Engineer: The target is a GAF domain-containing protein from Streptomyces.

Target sequence: MNTGRLLLLPDDPEAPERERRLAARGLGAAPVPALDAHAARLAAGAGAPFAGVNFVHTDHQYLAGLHPPGVPAAARRVARAHGFSPYVVVRRKALVLDDVLDYPRFSPNEAVDFSGIRAYLGAPLTDHDGFVLGTLWAAAREPRDWGREALALVKTLAAEVAPLVRGTAGA

Starting minibinder: MEEFMKELNEILEHVKKYGDENSIKDAAALIKDEDLEEFLEKAKIIADKLSKYFSKEDIKKGFYESEKNSLNYSEESKEFIDSL

Predicted structure:
Amino acid sequence: MNTGRLLLLPDDPEAPERERRLAARGLGAAPVPALDAHAARLAAGAGAPFAGVNFVHTDHQYLAGLHPPGVPAAARRVARAHGFSPYVVVRRKALVLDDVLDYPRFSPNEAVDFSGIRAYLGAPLTDHDGFVLGTLWAAAREPRDWGREALALVKTLAAEVAPLVRGTAGA
Amino acid sequence: MEEFMKELNEILEHVKKYGDENSIKDAAALIKDEDLEEFLEKAKIIADKLSKYFSKEDIKKGFYESEKNSLNYSEESKEFIDSL
């Protein structure tokens, strides 16, 4: 099961540009309390025990927002291959996994073995030109029928986060 | 379309090697977040590619299970799936 994990991680030709944009904005190195709160809104609305906001760097991910709270800044760095947000940023579309074990591309992912994740719902965080810097996601350790309403919710809430990654200038 | 085809090809390689019926679910999930026009176009591509390995009945079942939870669910998407 575990031998093919790295082979399943998608090619990410935008990774150097993503790193440059994250650095230019000072994103992805520290928790952001407003993003913790935003993750909590998703968790409540989707009925999920876990939610977060990841920025996807070239060699790691950072959980800038996370629900439940209480994870210190130093523990919010996540391996590049951990979880499903790397797929969301590359595909530029939401990813809906009611039971990760039912999806051959995703069931070998280390988040299943190391974090016990069985369900995942993630949407891309895009700036004004469509560039994806990260994800807003919800997850559970048991299968979960996310449904259309949860998919719509994560996309709506991701759009409310997107101004932070697009900047603050008015049009 | 480029990234969609990359993902689909990865799924097809798994199907070719293992014949895993769960790959129908994996492929159908590729288009859960597509608008209707993209859904119809990509669903046809998926169905054509999978028809080498699975029956039309199995492909329809997989699309039905996936589609009921997608944003593009509509009478038109249901009719397309029925027509496979």

Analyst: Every structure and binding effect here is a model's prediction, not an experimental measurement.

Engineer: What does S23Y do, in the binder's second helix?

Analyst: It brings a large predicted loss. The binder's S23 only grazes target P104, and with tyrosine there the complex cannot be placed reliably. The bulky ring may be hard to accommodate in this design, but there are no dependable new contacts to confirm that. The starting design remains the incumbent.

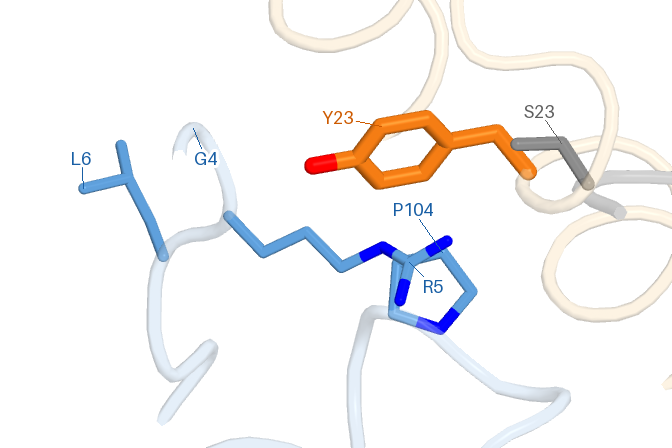
S23Y near target G4, R5, L6 and P104, with the old side chain in gray, the new one in orange and target residues in blue. Throughout, dashed lines are the polar contacts of just the one model drawn; the text goes by what most predictions agree on, which may be fewer bonds.

Engineer: And E7S/D20H/A29L, across the first two helices and the loop between them?

Analyst: That candidate is predicted to be strongly deleterious, and its binding arrangement is uncertain. In the incumbent, binder E7 forms salt bridges with target R91 and R105, binder D20 brushes target P104, and binder A29 rests against target Y103. Serine gives up the charge pairing and leucine could crowd the tyrosine, but the mutations cannot be judged separately.

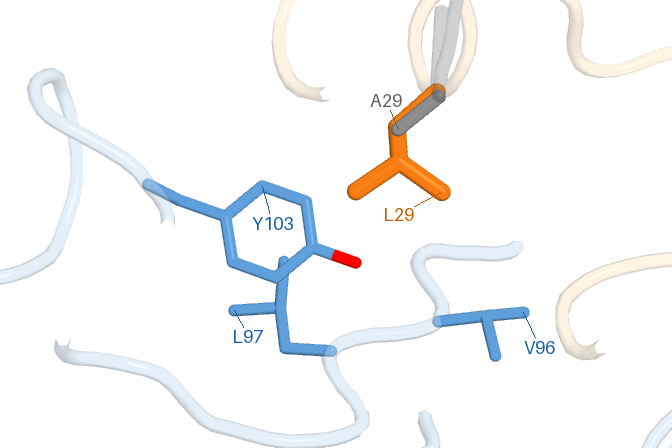
A29L, superimposed on the incumbent's pose, with target V96, L97 and Y103.

Engineer: How does K32F fare, in the loop after helix 2?

Analyst: It gives a predicted gain and becomes the incumbent. Both side chains lie against target V96, and phenylalanine is plausibly the better partner for that nonpolar residue. Elsewhere, binder K6 gains a salt bridge to target D11, and binder K68 pairs with target D98 and D145. Binder E3 loses its packing against target V90 and R91, and binder D26 its salt bridge to target R105, so the effect may extend beyond the ring.

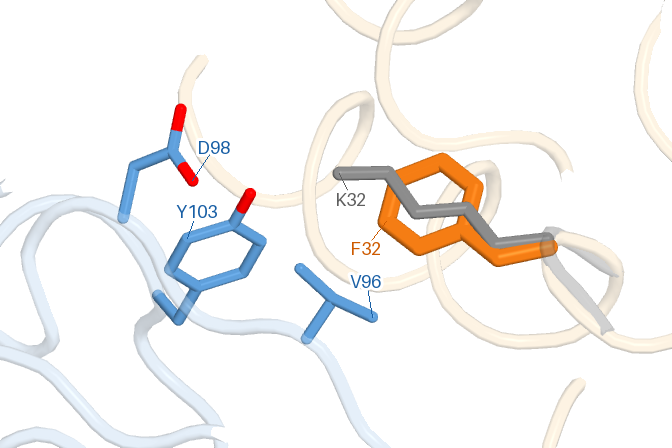
K32F beside target V96, D98 and Y103.

Engineer: With F32 in place, what comes of S23Y?

Analyst: A predicted loss, so serine stays. The tyrosine leans on target P104, which serine hardly reaches, but binder H14 loses its contact with the same proline. The ring may simply trade one contact for a less useful one.

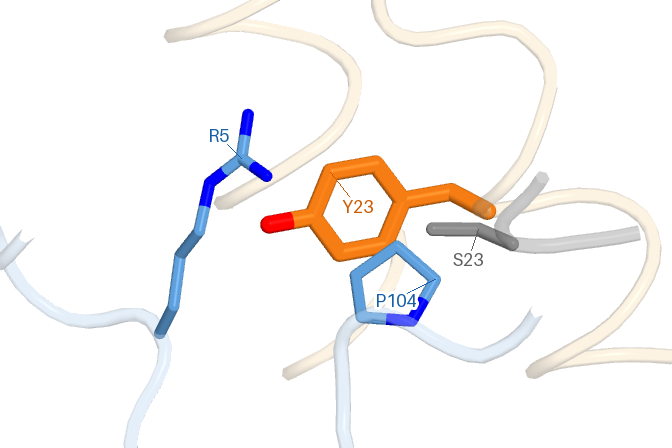
S23Y with target R5 and P104.

Engineer: What about S70P, in the loop after helix 4?

Analyst: The predicted loss is large. Binder S70 lightly touches target R148 and L151, and proline keeps only the first of these. Binder N69 also loses hydrogen bonds to target D98 and the backbone of target G147, while binder D33 stops packing against target K155. Proline restricts the backbone and lacks an amide hydrogen, so it probably distorts a loop that positions its neighbors.

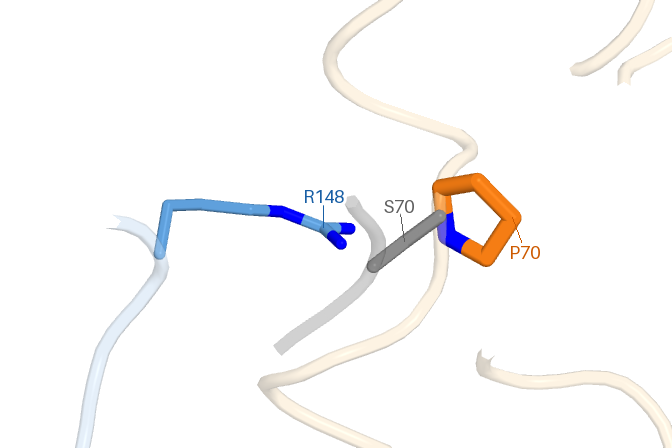
S70P next to target R148.

Engineer: How about D20Q/D26V/Y73F, changing helix 2 and two loops?

Analyst: Together they are predicted to be highly deleterious, leaving no trustworthy pose. The incumbent's D26 nestles against target Y103, P104 and R105 and hydrogen bonds to the R105 backbone, a bond that valine's side chain cannot make. That is a plausible cause, though binder D20, at the edge of target P104, and binder Y73, against target R148, change too.

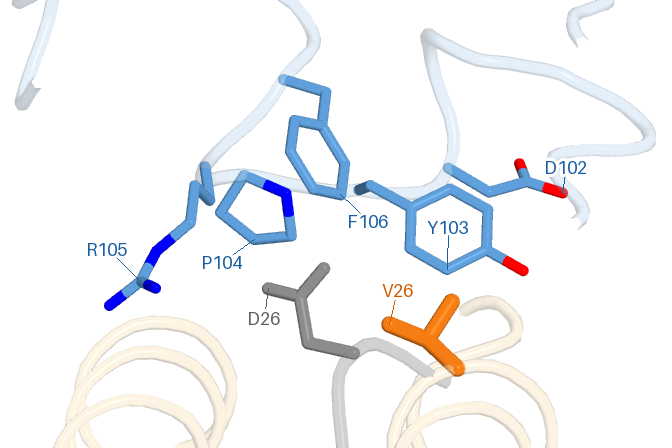
D26V among target D102, Y103, P104, R105 and F106.

Engineer: E3R reverses a charge early in helix 1. What follows?

Analyst: It is predicted to be beneficial and is carried forward. Where glutamate scarcely meets target V90, arginine packs against target V90 and R91 and hydrogen bonds to the backbones of target D11 and V90. Its longer reach likely helps, as does its ability to donate hydrogen bonds to backbone carbonyls, which a carboxylate lacks.

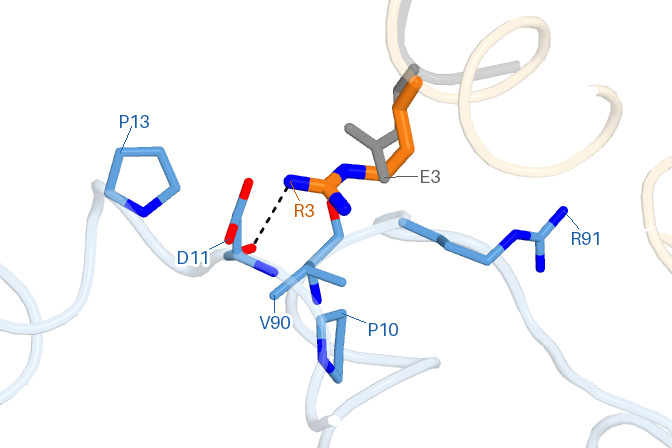
E3R with target P10, D11, P13, V90 and R91.

Engineer: What does D26H do on its own, in helix 2?

Analyst: It causes a large predicted loss. Histidine still sits against target Y103, P104 and R105, but the hydrogen bond to the R105 backbone disappears. Binder E7 also loses its packing and salt bridge with that arginine, and binder R3 its bond to target D11. Filling the space is apparently not enough here.

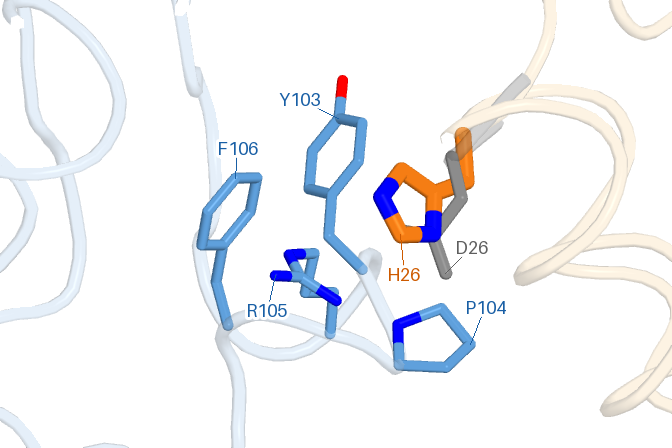
D26H beside target Y103, P104, R105 and F106.

Engineer: And D26R at the same position?

Analyst: This is also predicted to be strongly deleterious. No dependable complex emerges, so the explanation is an inference: a short hydrogen bond acceptor becomes a long, positively charged donor, right beside the positive target R105. The incumbent keeps D26.

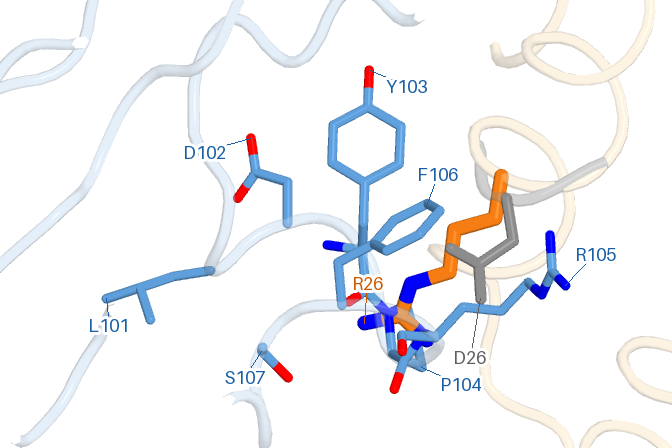
D26R, overlaid on the incumbent's pose, with target residues L101 through S107.

Engineer: What happens with E79K, in helix 5?

Analyst: A predicted gain makes this the new incumbent. Neither residue keeps up any contact with the target, and binder E34 loses its salt bridge to target K93. The contacts do not explain the improvement.

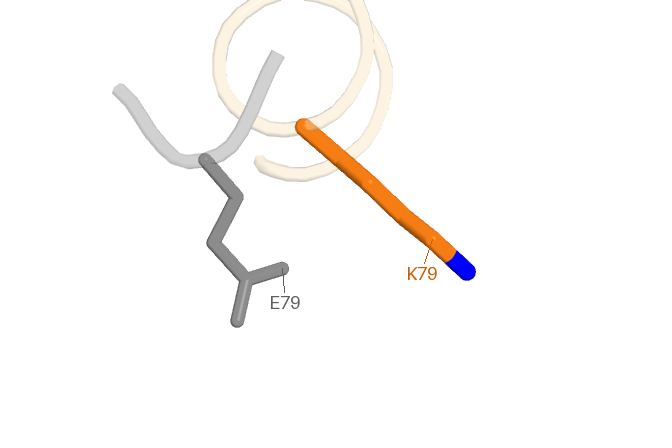
E79K, with no target residue near enough to draw.

Engineer: Take E7L/L30I/F32K, in helix 1, helix 2 and the following loop. How does it compare?

Analyst: It shows a large predicted loss, with no reliable placement on the target. Leucine cannot replace the salt bridge from binder E7 to target R105. Lysine removes the binder's F32 ring, which by now lies against target L95, V96 and Y103. Binder L30 and F32 also hydrogen bond through their backbones to target R91, and a branched isoleucine might disturb that geometry. Any of these could contribute.

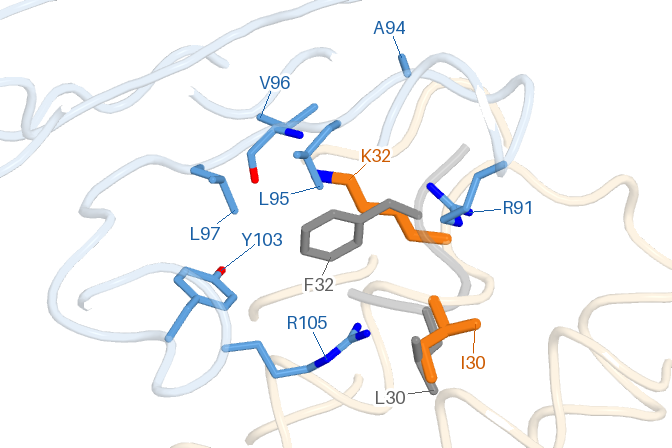
F32K and L30I, placed on the incumbent's pose, with target R91, L95, V96, Y103 and their neighbors.

Engineer: What does S23Y do now that the binder also carries R3 and K79?

Analyst: Here it is predicted to be neutral, and the incumbent stands. Tyrosine again turns a glancing touch on target P104 into packing, and binder E34 regains its salt bridge to target K93. The cost of this mutation seems to depend on the surrounding sequence, but the extra packing brings no gain in any of these backgrounds.

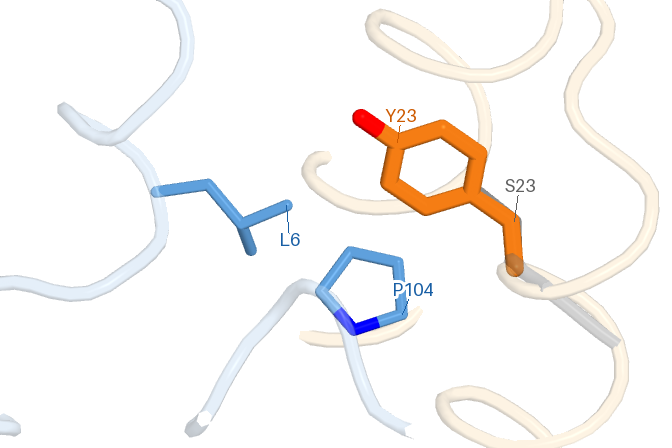
S23Y near target L6 and P104.

Engineer: And E10R/I11E/D26S, in helices 1 and 2?

Analyst: The combination is predicted to be strongly deleterious, despite new contacts. Binder R10, unlike the glutamate before it, engages the target, with a hydrogen bond to the L9 backbone and a salt bridge to D11. Binder E11 keeps isoleucine's packing against target R105 and adds a salt bridge. Binder S26 retains contact with target Y103 and the bond to the R105 backbone, but no longer packs against target P104 or R105. Losing that fit, or the nonpolar isoleucine, may outweigh the additions; this candidate cannot tell them apart.

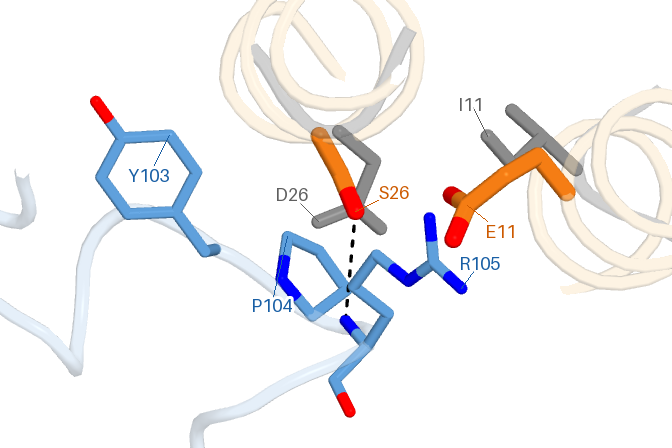
D26S and I11E with target Y103, P104 and R105.

Engineer: What is the effect of Y64K, in helix 4?

Analyst: It comes out as a predicted loss. Neither side chain steadily touches the target, yet the interface shifts. Binder R3 and E7 gain contacts with target R91, while binder F32 loses its backbone bond to that residue and its packing against target Y103. Binder E67 also loses a salt bridge to target R148. The tyrosine may support the binder's own fold, and it stays.

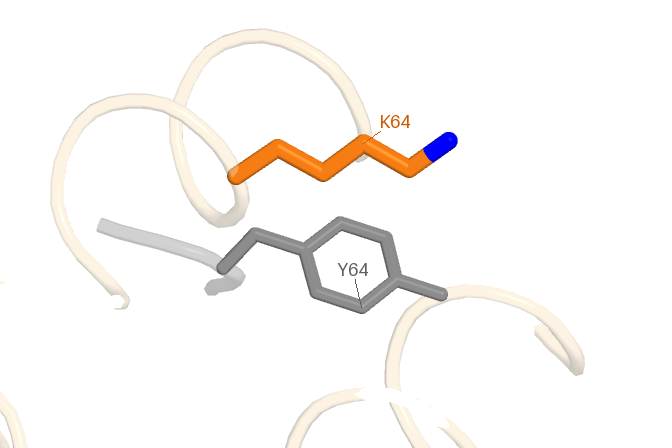
Y64K, with no target residue within drawing range.

Engineer: How does D48E do, in helix 3?

Analyst: Essentially no change is predicted, and it is not adopted. Both residues are acidic and neither has a lasting target contact, so one extra methylene presumably matters little.

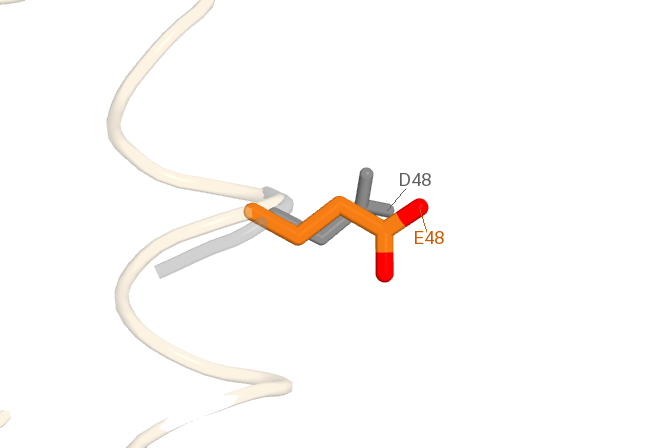
D48E, with no target residue close enough to appear.

Engineer: What about L36P/F63L/E65D, in helices 3 and 4?

Analyst: This candidate is predicted to be beneficial and replaces the incumbent. None of the three positions holds a target contact before or after. Elsewhere, binder E34 pairs with target K93, binder L71 packs against target R148, and binder Y73 hydrogen bonds to that arginine. Salt bridges from binder K25 to target D102 and from binder E67 to target R148 disappear. The helices may settle differently and reposition the loops, but no single mutation can take the credit.

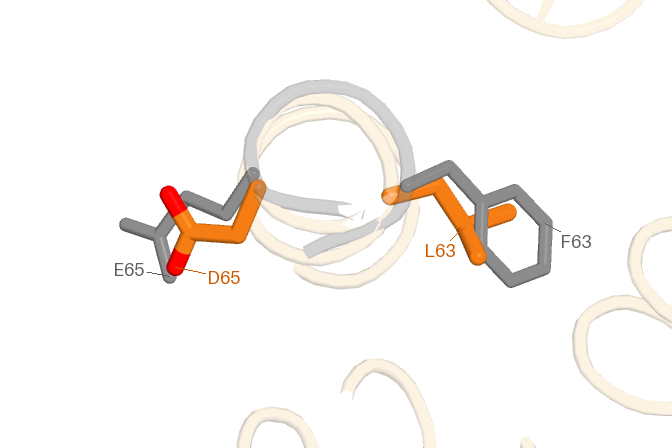
E65D and F63L, with no target residue near enough to show.

Engineer: And L30Q, in helix 2?

Analyst: It is predicted to be neutral, so leucine remains. Both residues hydrogen bond to target R91 through their own backbone, which probably explains why this side chain swap makes little difference.

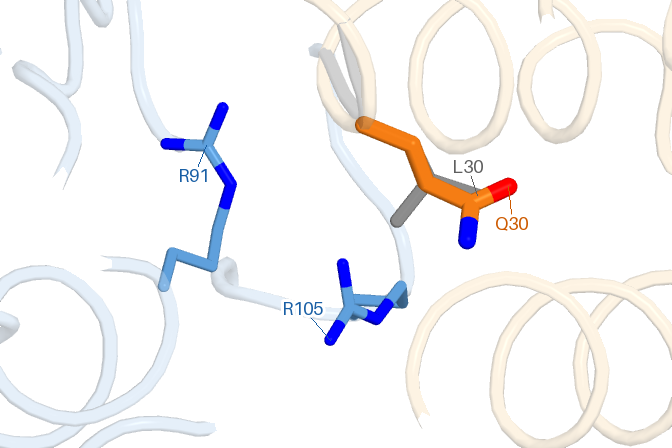
L30Q beside target R91 and R105.

Engineer: Which design is best overall?

Analyst: The one carrying E3R/K32F/L36P/F63L/E65D/E79K. It represents a large predicted gain over the start, and its interface is modelled with confidence.

Final sequence: MERFMKELNEILEHVKKYGDENSIKDAAALIFDEDPEEFLEKAKIIADKLSKYFSKEDIKKGLYDSEKNSLNYSEESKKFIDSL

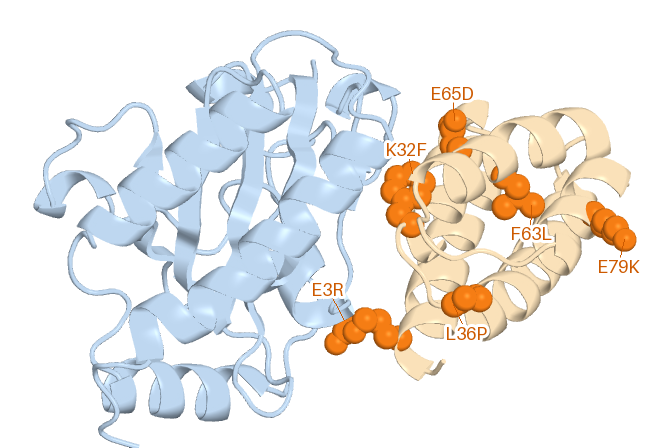
The whole final complex, with the target in pale blue, the binder in pale orange and side chains that differ from the start as orange spheres.

Engineer: So what does this target want from a binder?

Analyst: The predictions favor a close fit around the target loop from D102 to R105. Aspartate at binder position 26 has the clearest support, combining compact packing with a hydrogen bond to the target backbone. Around it, the binder's acidic E7 and nonpolar I11 meet target R105, and its small A29 meets target Y103, although those three are only mutated in combinations.

The predictions also favor an aromatic ring at binder position 32, against target V96, and arginine at binder position 3, reaching the backbones of target D11 and V90. The binder's acidic D33, E34 and D35 complement target K155 and K93. Its K68 pairs with target D98 and D145, and its L71 and Y73 lie against target R148.

They disfavor histidine or arginine at binder position 26, proline at 70 and lysine at 64, while tyrosine at 23 is neutral at best. Added contacts do not guarantee stronger predicted binding, and positions away from the target can move it in either direction.